# Design review: a nanobody against a Chryseobacterium glycosyltransferase 2-like domain-containing protein

Target sequence: MIKVSILIANYNNGEYFVDCYNSLINQTYYNWEAIIIDDGSTDDSVETIKKIISNDARFKLYENQINEGRGATKRKCVEYAVGEICAYLDPDEALYPEVLEKPVHRYTENVFGACRNGGF

Starting nanobody sequence: EVQLVESGGGLVQTGDSLRLSCAASGSLAGADFVAWFRQAPGKQRELVARVNRDGSTDYADFAKVRFTISRDTAKQTVYLQMSSLRPEDTAVYYCAVLLDHQLYWGQGTQVTVSS

Predicted starting complex, target first:
């Protein structure tokens, strides 16, 4: 069963994260993980994200000590992924419930791609 | 705060097995995971395998069949058993731990697989 890695780079967007979180836990496809890297946020993002994900092992939160930039942070997310398929998700976005289920075997129509040696 | 030291790398032949060890200088209690990463020349570093806090494991697709991660909590040590090694497994292998949302890295151990 293919594992999907959802890659979330956060900078000062923690206040919007709850809808992103809820959209992931409500997916009909269950074999996924979320890699969240906070890029040195200066607001309450880290504390907010920690409260929301709490003890959910599907989420992993990493913190950059300083802001490294969006591109570098997204690249780090890929580095930490174990999934065969990766997809970026902004912390202020949400997925419809069947997004991960429908295209997972074909990599079709979405921003999904191979985590390694490919589109990421 | 935590120091990690890898050992067990070296030059081996295609088809060989190799066991990597990672010793921690501090407690790994409370760590979200302990893991092995690797970086081949000219490539981005990639996660090989991790052992989560609850004891569950996650493997990259290339590692699922041939590699096994394990942890000895009493010794503060993490292992990566690699079998059926191939030239594409040639890389520097890094031990890492996610503790208090910070990723701590070892210095790496070179694994070279010749044909």
């Amino acid at each position: 069963m293919i594992k999907v890695s959802i890659l979330i780079a956060n900078y000062n967007n923690g206040e919007y994260f709850v809808d992103c979180y809820n959209s992931l836990i409500n997916q009909t496809y269950y074999n996924w993980e979320a890699i969240i890297i906070d890029d040195g946020s200066t607001d309450d993002s880290v504390e907010t994200i920690k409260k929301i994900i709490s003890n959910d092992a599907r989420f992993k939160l990493y913190e950059n000590q300083i802001n490294e930039g969006r591109g570098a942070t997204k690249r780090k997310c890929v580095e930490y992924a174990v999934g065969e398929i990766c997809a970026y998700l902004d912390p202020d976005e949400a997925l419809y419930p069947e997004v991960l289920e429908k295209p997972v075997h074909r990599y079709t129509e979405n921003v999904f791609g191979a985590c390694r040696n490919g589109g990421f | 705060e935590v120091q990690l030291v890898e050992s067990g790398g070296g030059l081996v032949q295609t088809g060989d097995s190799l066991r990597l060890s990672c010793a921690a200088s501090g407690s790994l209690a409370g760590a979200d995971f302990v893991a092995w990463f690797r970086q081949a020349p000219g490539k981005q570093r990639e996660l090989v395998a991790r052992v989560n806090r609850d004891g569950s494991t996650d493997y990259a697709d290339f590692a699922k069949v041939r590699f096994t991660i394990s942890r000895d909590t009493a010794k503060q040590t993490v292992y990566l058993q690699m079998s059926s090694l191939r030239p594409e497994d040639t890389a520097v292998y890094y031990c890492a731990v996610l503790l208090d949302h910070q990723l701590y890295w070892g210095q790496g151990t070179q694994v070279t697989v010749s044909s």

The site centred on the target strand from F59 to E63. Around it lay E33 on another strand, the helical residues K50, R75, E79 and Y80, and the loop residues V82, E84 and R116. The starting nanobody met the central strand with F33 of CDR1 and with CDR3, while its CDR2 reached target E33 and V82 and its framework covered target E79, Y80 and R116.

Residues are numbered sequentially along each chain, not by an antibody scheme, and every change was made in the binder. All structures and outcomes here were predicted by computation, and none was checked by experiment.

1. Y59Q in CDR2 and L98G in CDR3 gave a lower predicted affinity than the starting design, which remained the current lead. Y59 had only grazed target V82, whereas L98 had rested on target Y62. The variant could not be placed reliably. Losing the leucine's packing is a plausible cause, but the two changes were not separated.

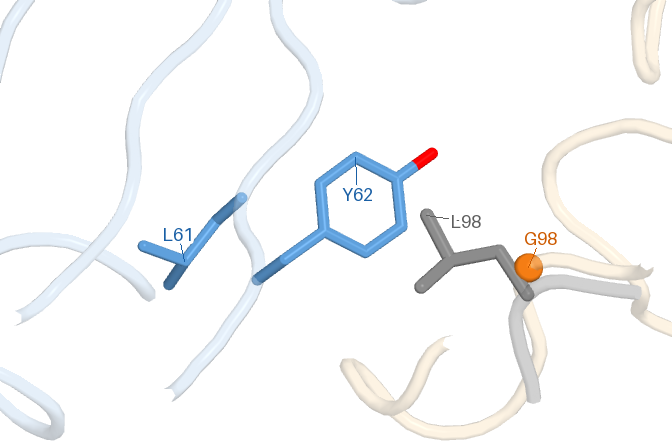
L98G beside target L61 and Y62, with the old side chain in gray, the new one in orange and target residues in blue. Only one of the repeated predictions is pictured each time, with dashes for its possible hydrogen bonds; the text follows the consensus of the predictions, so the two can differ.

2. With R50L in CDR2 and L98M, predicted affinity was much lower. Binder R50 had formed a salt bridge with target E33 and touched V82, despite lying near the positive K60. Leucine cannot keep that bridge, and methionine may have fitted target Y62 differently. No dependable pose emerged to show which mattered.

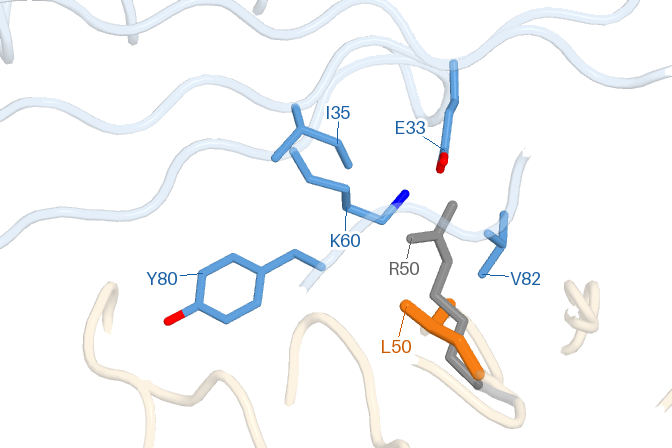
R50L overlaid on the earlier pose, with target E33, K60, Y80 and V82.

3. Combining D58N in CDR2 with H101K in CDR3 lowered predicted affinity sharply. D58 had touched target V82. H101 had lain against target K50, L61 and E63, hydrogen bonding to the backbone of the last two. A lysine might be repelled by target K50, although the new binding mode was too uncertain to confirm this.

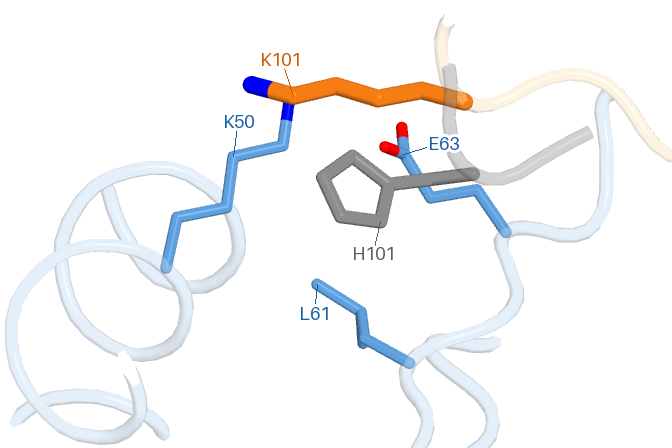
H101K overlaid on the earlier pose, with target K50, L61 and E63.

4. H101S alone raised predicted affinity, and this design became the current lead. Serine kept the backbone-to-backbone hydrogen bond with target E63 and exchanged the bond to L61 for bonds to K50 and E63. A small hydroxyl side chain appeared to suit this charged spot. Elsewhere, binder N52 gained a hydrogen bond to target K60, while framework Q44 and L47 lost theirs to target R75 and E79.

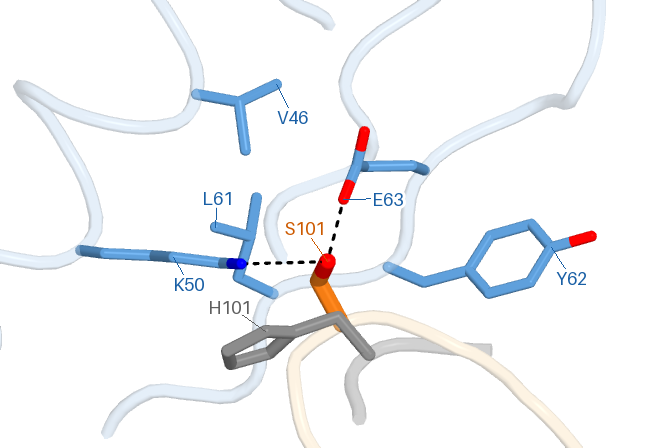
H101S among target K50, L61, Y62 and E63.

5. The design carrying F33Y and S101F had a far lower predicted affinity than the current lead. F33 had leaned on target K60, and S101 had bonded to target K50 and E63. Phenylalanine at 101 removed the hydroxyl and added bulk, a reasonable explanation, though the variant gave no trustworthy structure.

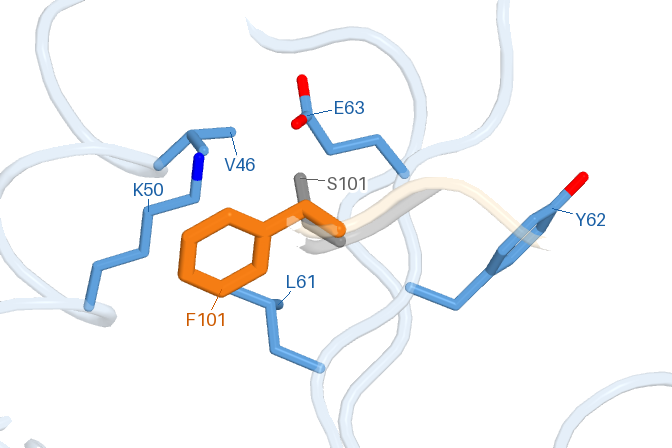
S101F superimposed on the earlier pose, near target K50, L61 and E63.

6. When L98T accompanied S101F, predicted affinity was again much lower. L98 had packed against target K60 and Y62, and the replacements' contacts could not be established. Since this design and the previous one shared F101, suspicion fell on that ring.

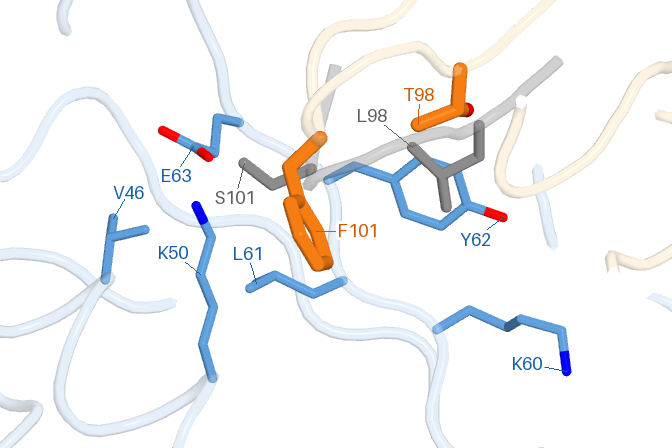
S101F and L98T with target K50, K60, Y62 and E63.

7. N52D in CDR2, together with L98Y, caused a large drop in predicted affinity. N52 had hydrogen bonded to target K60, which binder L98 also touched. Aspartate could in principle pair with that lysine, so crowding by the tyrosine may have been the problem, but there was no reliable pose to judge from.

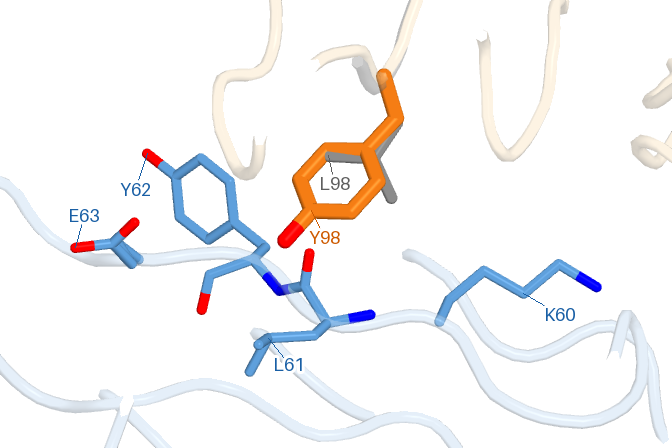
L98Y laid onto the earlier pose, beside target K60 through E63.

8. For R50P with S101V, predicted affinity came out far lower. Proline removed the side chain that had bridged to target E33 and bonded to the Y80 backbone, and it may have distorted CDR2. Valine lacked the hydroxyl that serine had offered target K50 and E63. Either loss could explain why the complex was left uncertain.

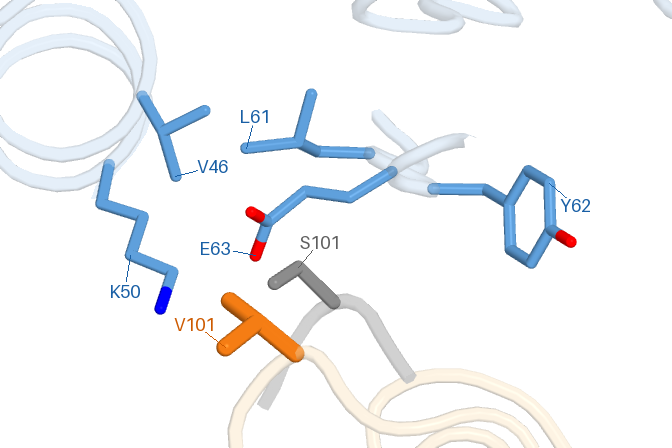
S101V overlaid on the earlier pose, with target K50, L61, Y62 and E63.

9. Pairing F33Y with L98T produced a higher predicted affinity, and both changes joined S101 in the current lead. Y33 kept the contact with target K60, packed against Y62 and added a hydrogen bond to the L61 backbone. The shorter T98 touched target Y62 but no longer K60, perhaps leaving room for the tyrosine. Binder Q44 regained its bond to target R75 and binder E46 bridged to target R116, while binder N52 released target K60. Each change had earlier accompanied S101F, which further implicated F101 in those losses.

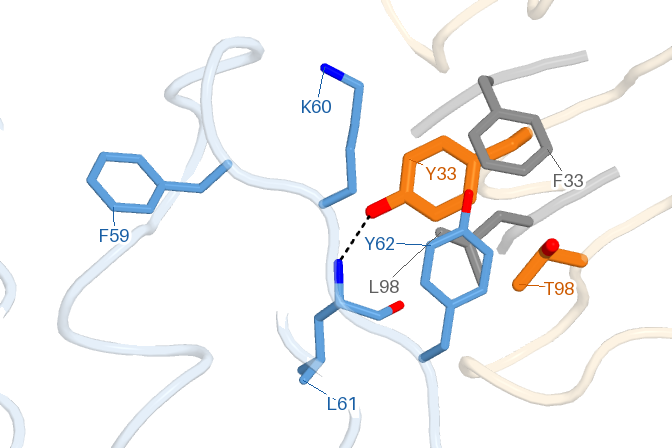
F33Y and L98T along target F59, K60, L61 and Y62.

10. Y33I and the CDR3 change Q102N left predicted affinity much lower. Q102 had only brushed target E63, N64 and Q65, whereas Y33 had both packed and hydrogen bonded on the target strand. Isoleucine has neither ring nor hydroxyl, making it the likelier cause, though its placement was unresolved.

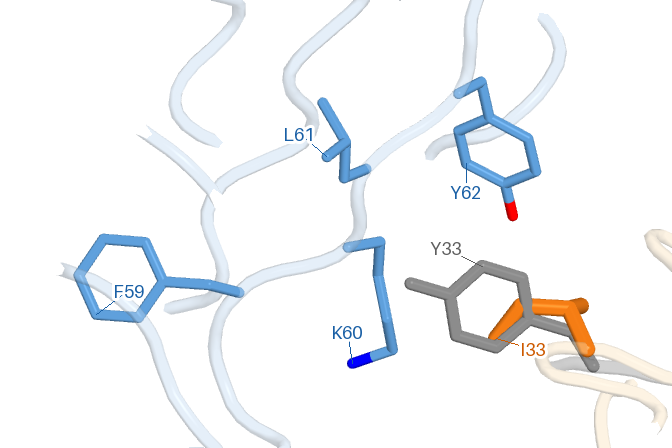
Y33I superimposed on the earlier pose, beside target K60, L61 and Y62.

11. R50Y plus D58L brought a steep fall in predicted affinity. In the current lead, binder R50 paired with target E33 and binder D58 with target K60, each probably offsetting a like charge near the other. R50 also hydrogen bonded to target Y62 and the Y80 backbone. The uncharged replacements could form neither salt bridge, and no convincing pose was found.

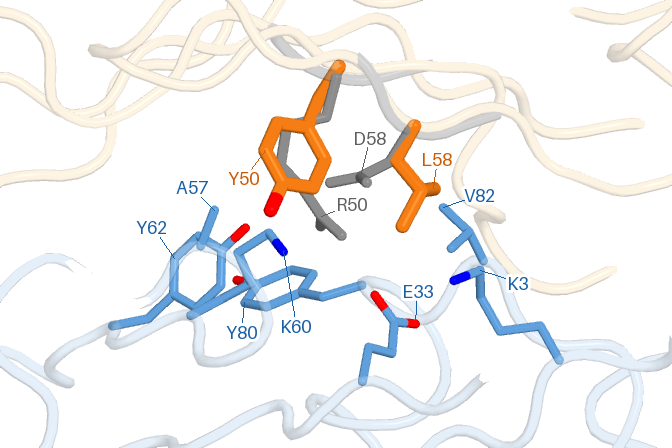
R50Y and D58L laid onto the earlier pose, with target E33, K60, Y62 and V82.

12. The single CDR2 change D54E made predicted affinity far lower. D54 had made only glancing contact with target A57, and glutamate kept the charge while adding one methylene group. The variant had no settled pose, and the contacts did not explain the result.

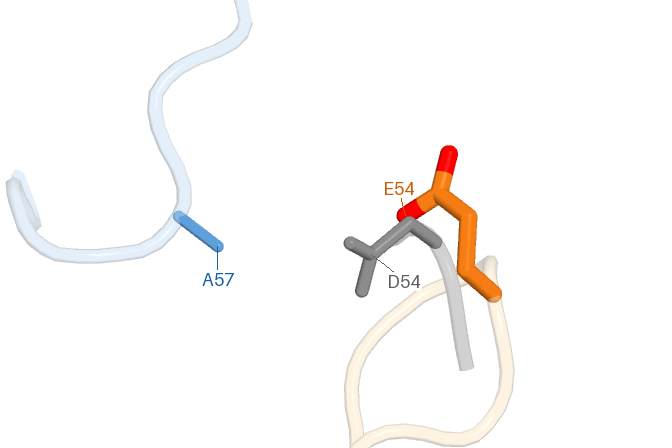
D54E near target A57.

13. With D100G and S101L in CDR3, predicted affinity dropped far below that of the current lead. D100 had formed a salt bridge with target K50, and the S101 hydroxyl had bonded to target E63. Both polar groups were removed, and glycine may also have loosened the loop. The resulting geometry was uncertain.

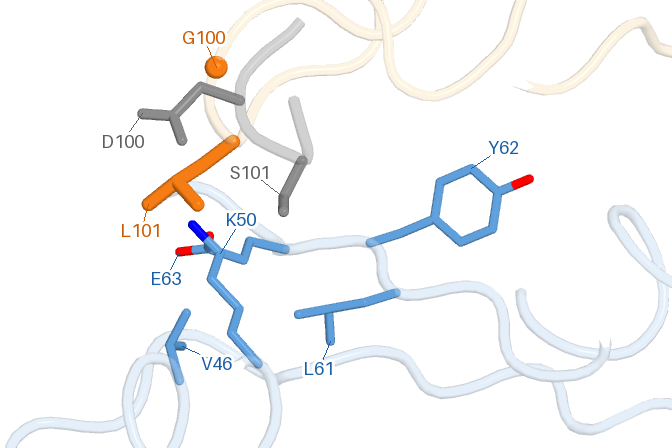
S101L and D100G overlaid on the earlier pose, with target K50, Y62 and E63.

14. T98G combined with S101Y gave a much lower predicted affinity. Glycine left no side chain to rest on target Y62, and tyrosine put a large ring where serine had bonded to target E63. Both could have weakened the hold of CDR3 on the strand, but the new contacts could not be determined.

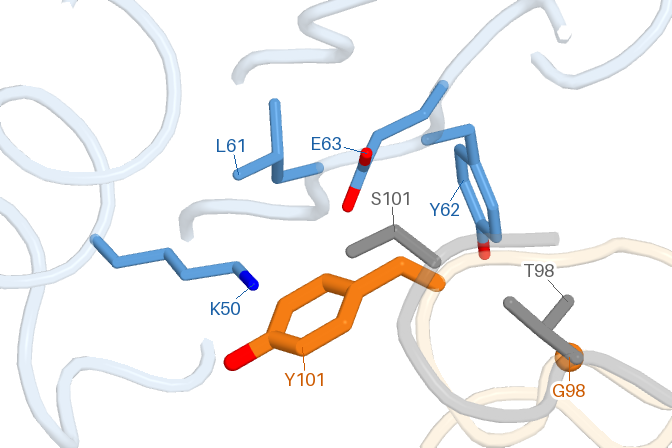
S101Y and T98G with target K50, L61, Y62 and E63.

15. On its own, T98I lowered predicted affinity greatly. Isoleucine still packed against target Y62, but binder R50 lost its hydrogen bond to that residue. The larger branched side chain may have disturbed the arrangement around the ring. Leucine had been tolerated here in earlier leads, so hydrophobicity alone was an unlikely explanation.

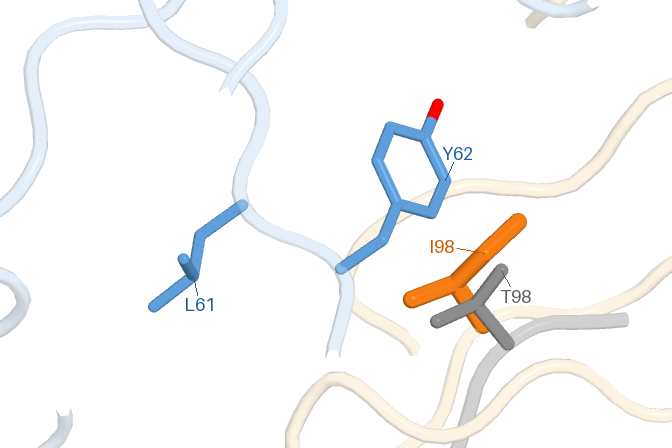
T98I beside target L61 and Y62.

16. V34T in CDR1 and S101T yielded a higher predicted affinity, and both were carried into the current lead. T101 preserved serine's backbone and side-chain hydrogen bonds with target E63, and it packed against target L61 and Y62 where serine had touched Y62 and E63. Its extra methyl group plausibly improved the fit. Position 34 made no consistent target contact before or after, though an indirect contribution could not be excluded.

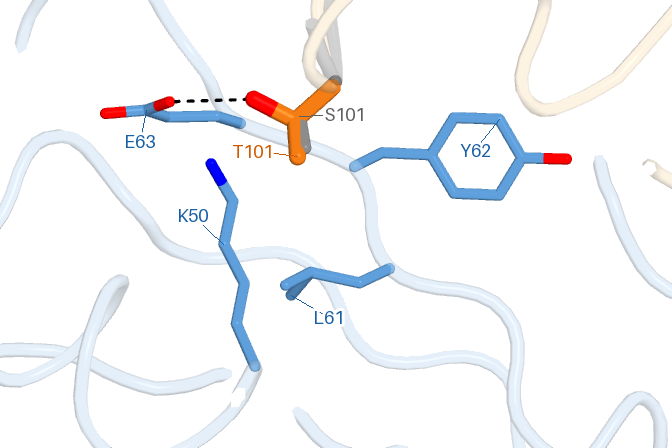
S101T among target K50, L61, Y62 and E63.

17. After Y33W and R50Y, predicted affinity was far lower. Tryptophan lacked the hydroxyl with which Y33 had reached the target L61 backbone, and tyrosine could not replace the salt bridge from R50 to target E33. Two bulky rings may also have crowded target K60 and Y62, although no firm pose showed this.

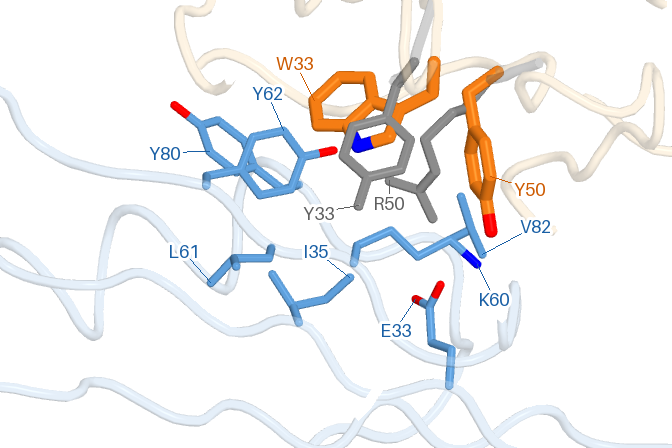
R50Y and Y33W superimposed on the earlier pose, with target E33, K60, L61 and Y62.

18. Y33F with T101Y resulted in a much lower predicted affinity. F33 still touched target Y62 but lost the K60 contact and the L61 backbone bond. Y101 lay against target K50, L61 and E63 without threonine's hydrogen bonds to E63. Binder R50 also lost its bond to target Y62, and binder D58 its bridge to target K60. Packing apparently did not compensate for these polar losses.

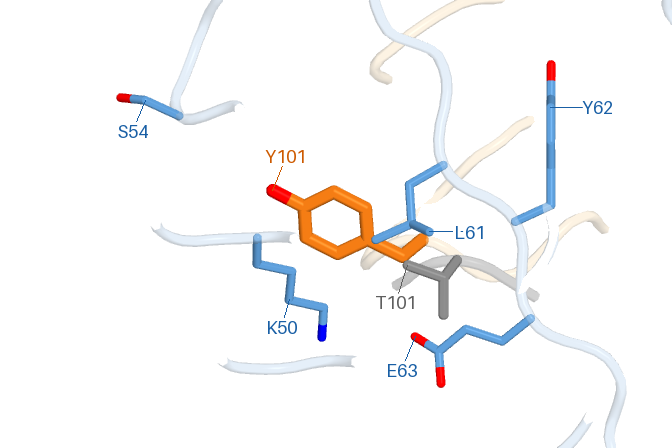
T101Y with target K50, S54, L61, Y62 and E63.

The best design overall was design 16, carrying F33Y, V34T, L98T and H101T relative to the start. Its predicted affinity was far higher than the starting nanobody's, and its interface was modelled with confidence.

Final sequence: EVQLVESGGGLVQTGDSLRLSCAASGSLAGADYTAWFRQAPGKQRELVARVNRDGSTDYADFAKVRFTISRDTAKQTVYLQMSSLRPEDTAVYYCAVTLDTQLYWGQGTQVTVSS

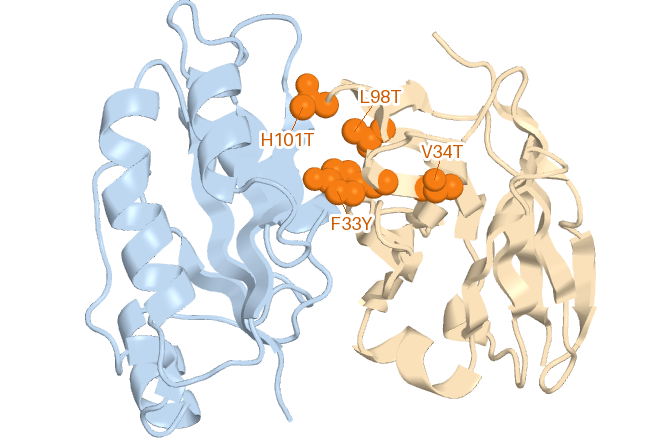
The final complex, with the target in pale blue, the binder in pale orange and side chains that differ from the start as orange spheres.

The predictions favored a binder that hydrogen bonded along the target strand while surrounding target Y62. That meant tyrosine at binder position 33 to reach the target L61 backbone, a compact threonine at 98, and a small hydroxyl residue at 101 to engage target E63. Of the gains, only H101S was isolated; the others came in pairs.

In CDR2, the favored designs kept the opposite charges R50 and D58 facing target E33 and K60, although neither was changed alone. Binder F37, L47 and L103 covered target Y80, while binder R45, E46 and K64 formed salt bridges with target E79, R116 and E84, respectively. These supporting positions were never varied.

The predictions disfavored designs with large or purely hydrophobic replacements at 101, glycine or isoleucine at 98, or no arginine at 50. Even glutamate at the peripheral position 54 was costly. Overall, they favored closely fitting hydroxyl groups and paired charges over added hydrophobic bulk.